The target was the GIY-YIG domain of UvrABC system protein C from Halalkalibacterium halodurans.

Target sequence: DQPGCYLMKDRQGTIIYVGKAKVLKNRVRSYFTGSHDAKTQRLVGEIADFEYIVTSSNIEALILEMNLIKKHDPKYNV

Starting minibinder sequence: SEEEEVESILEGNLKSSEEEIDGIIYDLEIIEEIAEAHGDKSLAKLARLVKKYHELLKKIKKNPNDEKLKNEARILAKEIMKELNQ

Computed backbone of the complex, before any changes:
């Protein structure tokens, strides 16, 4: 409910995705409807840890997300 | 109709191999854990429901003539559809 973004990490601690929980909800939807992308399937299987950074607004969360994507170039962010 | 959509989803899901279903269940456990850790009750509930649905699919594959199991899956599929539309 709080504005912010997830940092999802693999077993080595490498940041592999930065973003909102909506990606996880869309993943659950695809598992139910049977419509899913092989690249998206591999993301969840690699998650070993995660972190959520709270921000004061949705605008700040978006800016943080963009900066973290630039910094880490996460494997699963397109 | 809702009933036609449920049947289409169930029929398609039953075509998945047990290995694929096991992988989906594992991923849903991870998603549920993430959602619970962050207090995202809606996502946690959705992941739990879809996980239960896939567990039912495994039982149905082992007992393909058991209409009680299929009816349970249909009821759960309707609940999942409602949760997804929120």
């Amino acid at each position: 409910d709080q504005p912010g973004c997830y940092l999802m990490k693999d077993r080595q601690g490498t940041i592999i995705y930065v973003g909102k929980a909506k990606v996880l909800k869309n993943r659950v939807r695809s598992y139910f409807t049977g419509s899913h992308d092989a690249k998206t399937q591999r993301l969840v299987g690699e998650i070993a840890d995660f972190e959520y950074i709270v921000t004061s607004s949705n605008i700040e969360a978006l800016i943080l997300e963009m900066n973290l994507i630039k910094k880490h170039d996460p494997k699963y962010n397109v | 109709s809702e009933e036609e959509e449920v049947e289409s989803i169930l029929e398609g899901n039953l075509k998945s191999s047990e290995e694929e279903i096991d992988g989906i269940i594992y991923d849903l456990e991870i998603i549920e854990e993430i959602a619970e850790a962050h207090g995202d009750k809606s996502l946690a509930k959705l992941a739990r429901l879809v996980k239960k649905y896939h567990e039912l699919l495994k039982k149905i594959k082992k007992n393909p003539n058991d209409e009680k199991l299929k009816n349970e899956a249909r009821i759960l599929a309707k609940e999942i559809m409602k949760e997804l539309n929120q």

All structures and effects described here were computed rather than measured, and real binding may differ.

The first step changed binder His54 to Phe, Leu56 to Ile and Lys58 to Leu in helix 3. Only His54 had a steady target contact, a hydrogen bond to the backbone of Tyr31. The variant's predicted engagement remained about steady, so the starting design stayed the parent, the design on which further substitutions were made. Phe54 rested against target Tyr31, perhaps compensating for the lost bond.

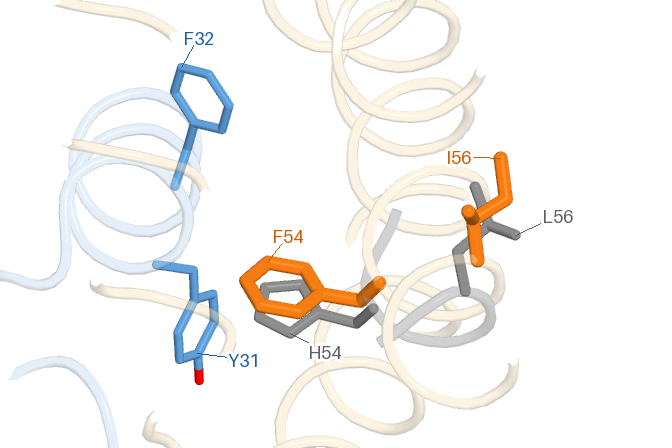
Binder His54 to Phe and Leu56 to Ile, with old side chains in gray, new ones in orange, and target Tyr31 and Phe32 in blue. The close-ups each come from a single predicted structure, whose polar contacts are dashed; the discussion ignores those that don't recur across predictions.

Step two changed binder Gly23 to Leu and Tyr26 to Lys in helix 2, where neither had steadily touched the target. The change seemed to help predicted binding greatly, and this variant became the parent. Leu23 lay against target Gln41 and Val44, while Lys26 touched Val44 and hydrogen-bonded to the target backbone at Val44 and Ile47. Added nonpolar contact and an amine able to reach backbone carbonyls could each explain the gain.

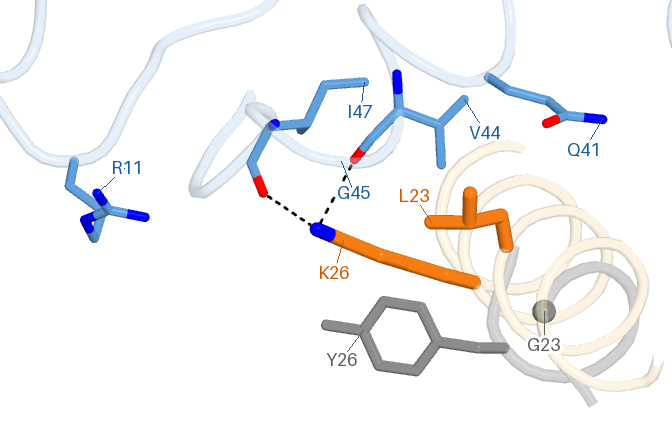
Binder Gly23 to Leu and Tyr26 to Lys, with target Gln41, Val44 and Ile47.

Step three changed binder Asp27 to Glu in helix 2 and Ile80 to Ala in helix 4. Asp27 had formed a salt bridge with target Arg27, hydrogen-bonded to Tyr31 and touched Val44; Ile80 had met target Phe32. Under these substitutions, predicted affinity went down, and the parent was kept. Both new residues retained those partners, so the contacts offered no clear explanation.

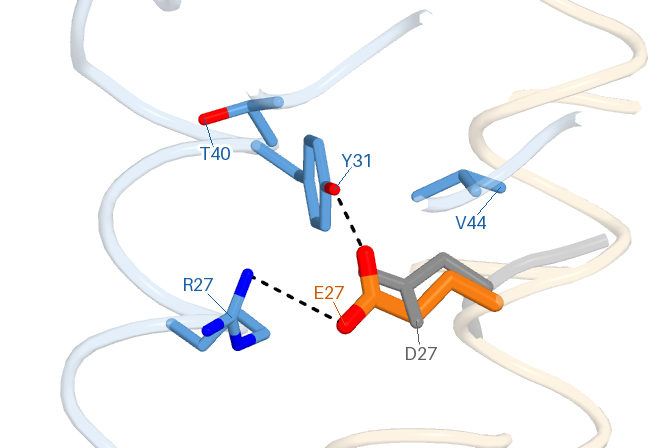
Binder Asp27 to Glu, with target Arg27, Tyr31 and Val44.

Step four changed binder Glu20 to Leu and Leu23 to Ser in helix 2. Glu20 had hydrogen-bonded to target His36 and Gln41, and Leu23 had covered Gln41 and Val44. Taken together, the pair appeared to strongly disfavor modelled binding and was dropped. Neither new residue held a target contact, and binder Lys26 let go of target Val44, suggesting that this end of the helix had loosened.

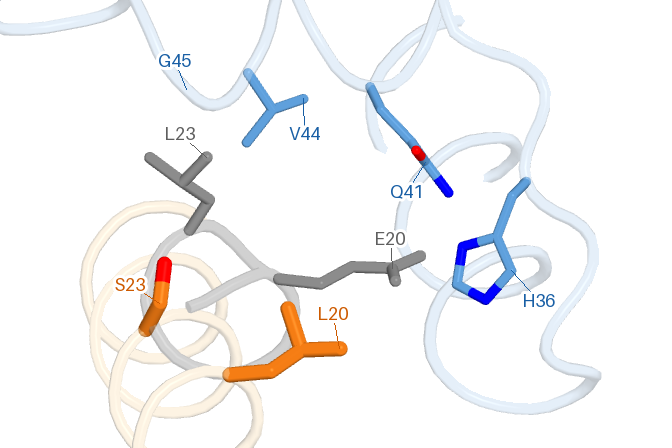
Binder Glu20 to Leu and Leu23 to Ser, with target His36, Gln41 and Val44.

Step five changed binder Lys26 to His, Ile31 to Glu and Ile34 to Val in helix 2. On the target, Lys26 had bonded to the backbone, Ile31 had touched Leu24 and Val28, and Ile34 had sat among Tyr6, Leu24, Phe50 and Tyr52. The prediction was that the trio weakened binding greatly, and the parent stood. His26 lost the bond to target Val44, and Val34 fell short of Tyr52. Glu31 gained a salt bridge with target Arg27 but left Val28, and placing a charge beside nonpolar residues was probably costly.

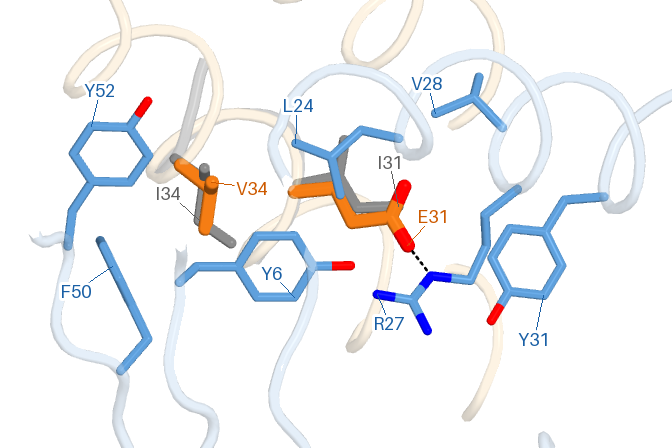
Binder Ile31 to Glu and Ile34 to Val, with target Leu24, Arg27, Val28 and Tyr52.

Step six changed binder Leu46 to Ser in helix 3 and Glu83 to Lys in helix 4. Leu46 had leaned on target Lys25 and Val28, while Glu83 had grazed Lys25. The short version was little predicted change in binding, so neither was kept. Ser46 only brushed target Val28 and Lys83 had no steady partner, suggesting that the original contacts mattered little or were offset by new ones from binder Val50 and Leu84.

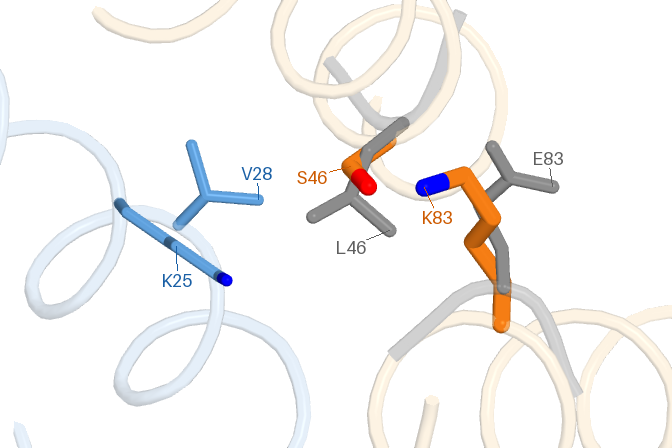
Binder Leu46 to Ser and Glu83 to Lys, with target Lys25 and Val28.

Step seven paired binder Asp27 to Glu with Leu84 to Glu in helix 4. Asp27 had engaged target Arg27, Tyr31 and Val44, and Leu84 had touched target Arg29 and Phe32. The variant's predicted engagement faded, and it was set aside. Glu27 kept its partners, but Glu84 lost target Phe32, plausibly because a carboxylate covers an aromatic ring poorly.

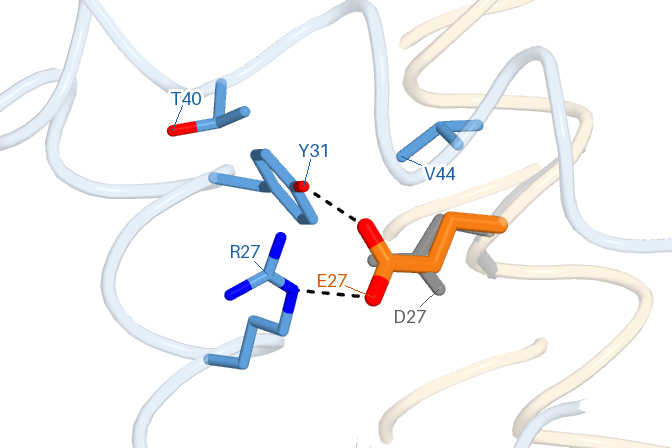
Binder Asp27 to Glu, with target Arg27, Tyr31 and Val44.

Step eight changed binder Leu23 to Lys and Ile24 to Thr in helix 2. Leu23 had contacted target Gln41 and Val44, and Ile24 target Tyr31 and His36. The change seemed to hurt predicted binding badly and was discarded. Lys23 found no steady partner, Thr24 kept only target Tyr31, and binder Lys26 lost its backbone bonds. Nonpolar bulk here may have helped hold Lys26 in place.

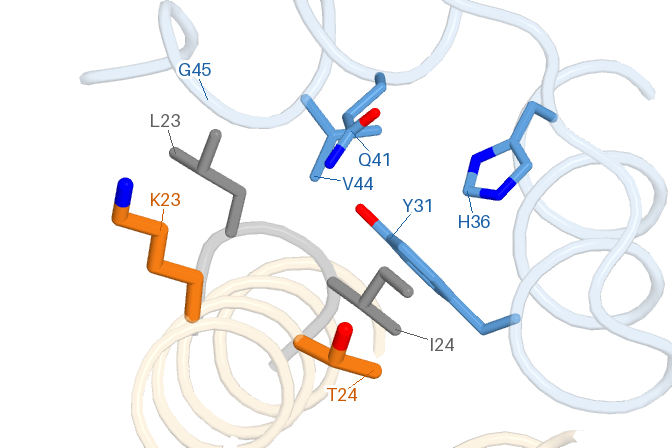
Binder Leu23 to Lys and Ile24 to Thr, with target Tyr31, His36, Gln41 and Val44.

Step nine changed binder Leu23 to Ser and Asp27 to Leu. Both had touched target Val44, with Leu23 also reaching Gln41 and Asp27 bonding to target Arg27 and Tyr31. Under this pair, computed affinity fell, and the parent stayed. Both replacements still met Val44, but leucine could not supply aspartate's salt bridge or hydrogen bond, and binder Lys26 lost its backbone bonds. These polar losses likely contributed.

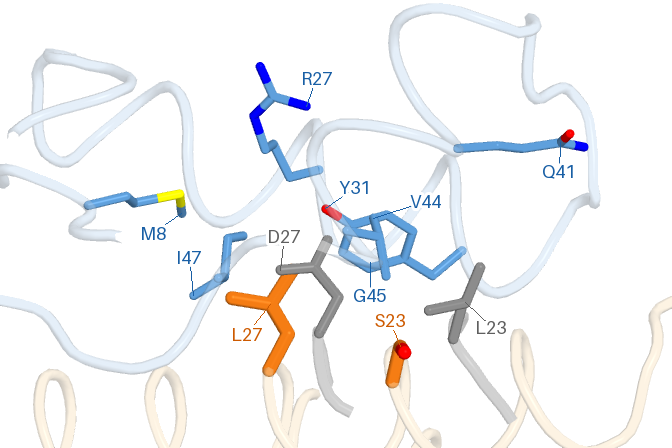
Binder Leu23 to Ser and Asp27 to Leu, with target Arg27, Tyr31, Gln41 and Val44.

Step ten changed binder Asn13 to Gln in helix 1, along with Ile24 to Leu and Asp27 to Ala. On the target, Asn13 had hydrogen-bonded to the Phe32 backbone, Ile24 had touched Tyr31 and His36, and Asp27 had bonded to Arg27 and Tyr31. Taken as a set, these appeared to disfavor modelled binding and were not kept. Gln13 added a bond to the target's Tyr31 backbone and Leu24 retained its partners, making the polar bonds missing from Ala27 a likely cause.

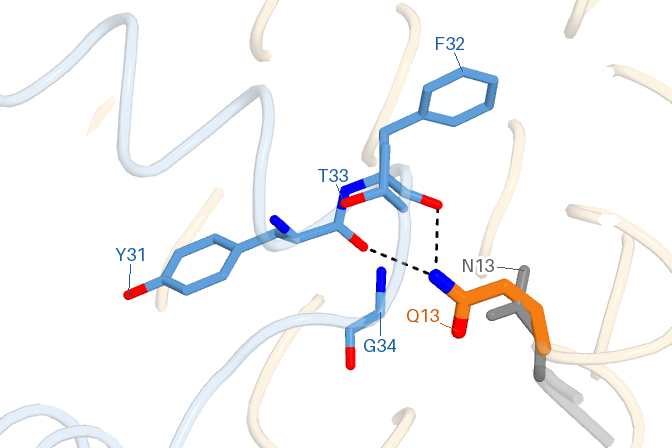
Binder Asn13 to Gln, with target Tyr31 and Phe32.

Step eleven changed binder Asn13 to Thr and, in helix 3, Ala47 to Ile. Asn13 had bonded to the target's Phe32 backbone, and Ala47 had skimmed target Val28. The expectation from the model was weaker binding, so the parent remained. Thr13 lacked the hydrogen bond, perhaps being too short. Ile47 pressed against Val28, but binder Leu43 lost target Leu24, possibly through crowding.

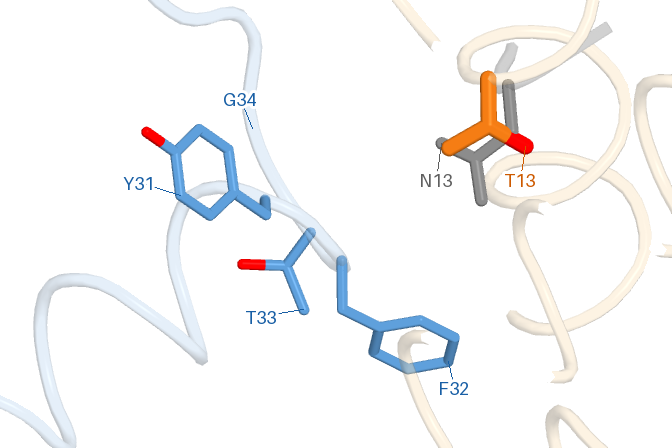
Binder Asn13 to Thr, with target Tyr31 and Phe32.

Step twelve changed binder Asp27 to Glu, Glu33 to Asn and Leu46 to Tyr, across helices 2 and 3. On the target, Asp27 had bonded to Arg27 and Tyr31, Glu33 had lain against Phe50, and Leu46 against Lys25 and Val28. In short, predicted binding was worse, and the variant was dropped. Tyr46 additionally reached target Arg29, while Asn33 only grazed Phe50. Glu27 again kept its bonds in a losing variant, hinting that its extra length fitted less well, though it was never tested alone.

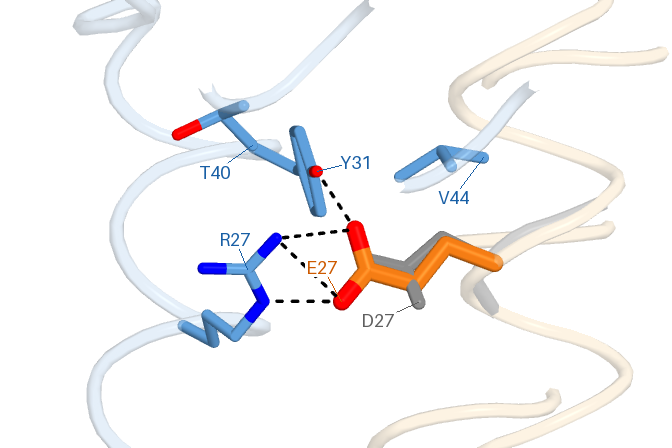
Binder Asp27 to Glu, with target Arg27, Tyr31 and Val44.

Step thirteen changed binder Asp27 to Met and Ile80 to Phe. The aspartate had bonded to target Arg27 and Tyr31, and the isoleucine had touched target Phe32. Predicted engagement faded sharply, leaving the parent in place. Met27 newly reached target Met8 and Ile47, and Phe80 target Val28 and Arg29, but the aspartate's bonds vanished and binder Lys26, Ile30 and Leu46 lost contacts. The larger side chains may have displaced their neighbors.

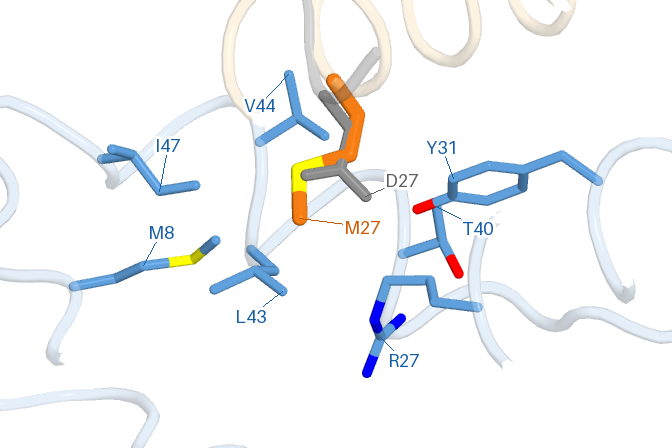
Binder Asp27 to Met, with target Met8, Arg27, Tyr31 and Ile47.

Step fourteen changed binder Leu23 to Ile and Ile34 to Tyr. Leu23 had met target Gln41 and Val44, and Ile34 target Tyr6, Leu24, Phe50 and Tyr52. The change seemed to hurt computed binding greatly and was not retained. Ile23 lost Gln41, Tyr34 lost Tyr6, and binder Lys26 parted from Val44. Side-chain shape, beyond nonpolar character, probably mattered at one or both sites.

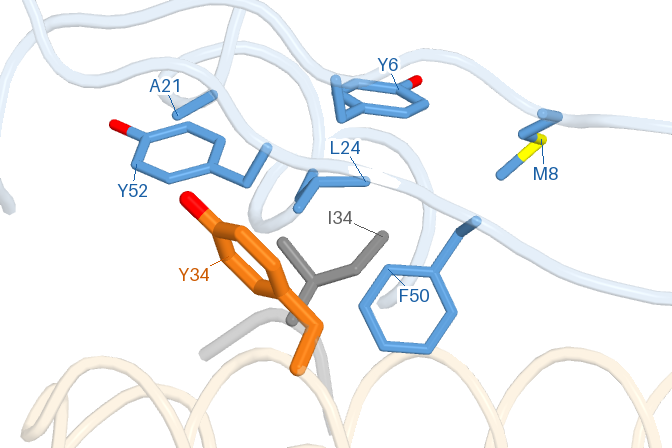
Binder Ile34 to Tyr, with target Tyr6, Leu24, Phe50 and Tyr52.

Step fifteen changed binder Ala77 to Arg and Ile80 to Tyr in helix 4, where both had bordered target Phe32. Under these substitutions, predicted affinity dropped steeply, and the parent was kept. Both replacements still touched Phe32, but binder Ile9 and Met81 no longer did, suggesting that the added bulk disrupted the pocket around that ring.

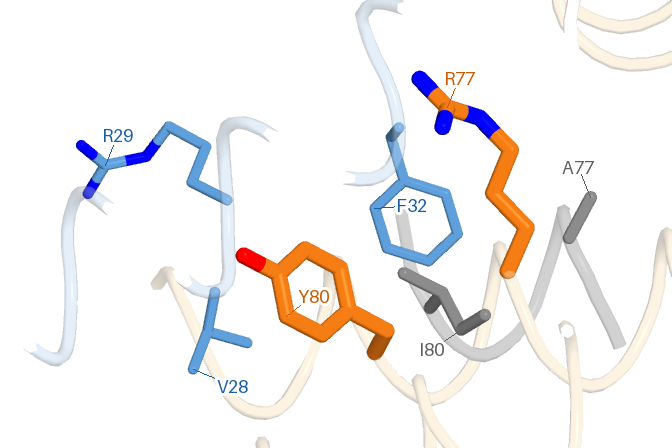
Binder Ala77 to Arg and Ile80 to Tyr, with target Val28, Arg29 and Phe32.

Step sixteen changed binder His38 to Gln in helix 2, Asp40 to Ser in the following loop and Leu57 to Val in helix 3. His38 had touched target Tyr52, Asp40 had sat near the like-charged target Asp1, and Leu57 had no steady target contact. Taken together, they appeared to favor modelled binding, and the variant became the parent. Gln38 contacted target Asp1, Gln2, Ala21 and Tyr52, with a hydrogen bond between its backbone and that of Gln2. Ser40 settled against Asp1, while Val57 stayed off the target. Broader contact and relief of charge repulsion were both plausible reasons.

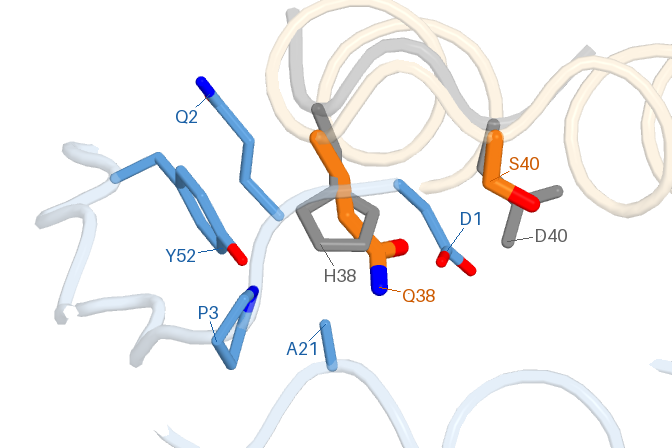
Binder His38 to Gln and Asp40 to Ser, with target Asp1, Gln2, Ala21 and Tyr52.

Step seventeen changed binder Ser16 to Leu in a loop and Ala37 to Ile in helix 2. Ser16 had lacked a steady partner, and Ala37 had touched target Tyr52. The prediction was that the pair strengthened binding, making this the new parent. Leu16 reached target His36, which lost its hydrogen bond to binder Glu20, and Ile37 spanned target Phe50 and Tyr52. Extra nonpolar cover over these rings probably outweighed the lost bond.

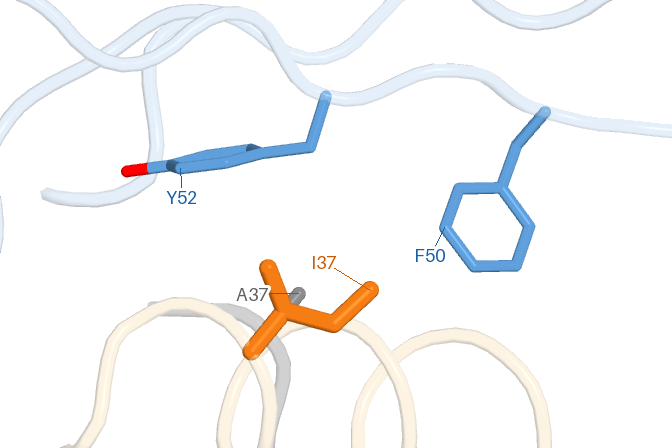
Binder Ala37 to Ile, with target Phe50 and Tyr52.

Step eighteen changed binder Ile30 to Val and Ile34 to Ser in helix 2. Ile30 had touched target Met8, Ile47 and Phe50, and Ile34 target Tyr6, Leu24, Phe50 and Tyr52. The short version was far worse predicted binding, and the parent stood. Val30 had no steady contact and Ser34 kept only Phe50, so the smaller side chains likely left this hydrophobic patch underfilled.

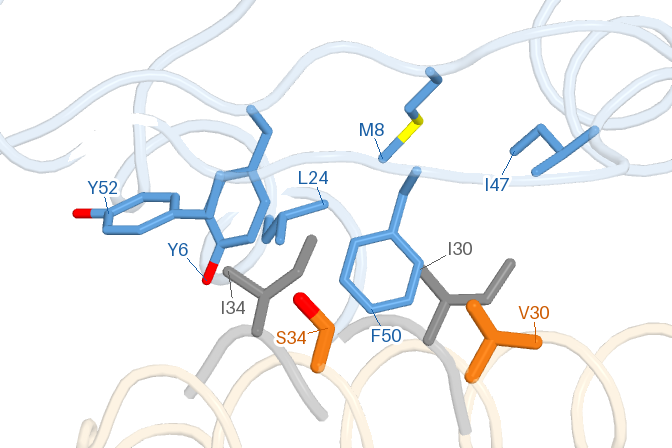
Binder Ile30 to Val and Ile34 to Ser, with target Tyr6, Met8, Leu24, Ile47, Phe50 and Tyr52.

The best design came from step seventeen and was predicted to bind far better than the start. It carried Ser16 to Leu, Gly23 to Leu, Tyr26 to Lys, Ala37 to Ile, His38 to Gln, Asp40 to Ser and Leu57 to Val.

Final sequence: SEEEEVESILEGNLKLSEEEIDLIIKDLEIIEEIAEIQGSKSLAKLARLVKKYHELVKKIKKNPNDEKLKNEARILAKEIMKELNQ

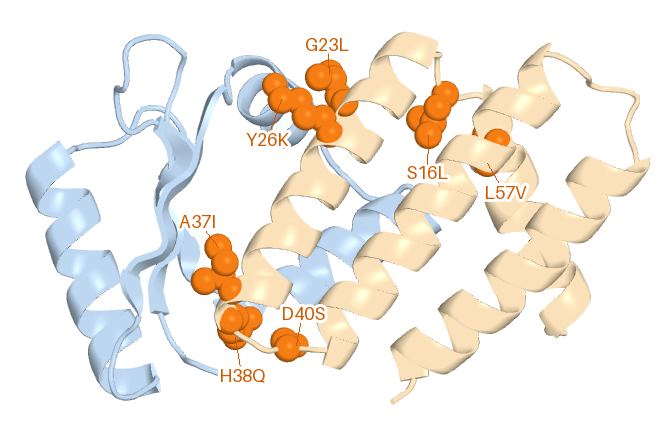
The final complex, with the target in pale blue, the binder in pale orange and side chains that differ from the start as orange spheres.

Because substitutions always came in groups, preferences at single positions remained inferences. The predictions favored an interface carried by binder helix 2, with aliphatic side chains of the proper size: Leu23 against target Gln41 and Val44, Ile24 against Tyr31 and His36, Ile31 against Leu24 and Val28, and Ile30, Ile34 and Ile37 over the target strands bearing Tyr6, Met8, Phe50 and Tyr52. Among polar binder residues, they favored Asp27 facing target Arg27 and Tyr31, with Asn13 and Lys26 donating hydrogen bonds to the target backbone. At the edges, they favored binder Leu16 near target His36, and uncharged Gln38 and Ser40 near target Asp1. Target Phe32 was best housed in a largely nonpolar pocket that included binder Ile9, Ala77, Ile80, Met81 and Leu84.

The predictions argued against replacing binder Leu23 or Asp27, even with close relatives, shrinking Ile30, resizing Ile34 or Ile80, or putting charges at binder positions 31, 77 and 84. Binder positions 46 and 54 appeared more tolerant, accepting serine and phenylalanine respectively with little predicted change.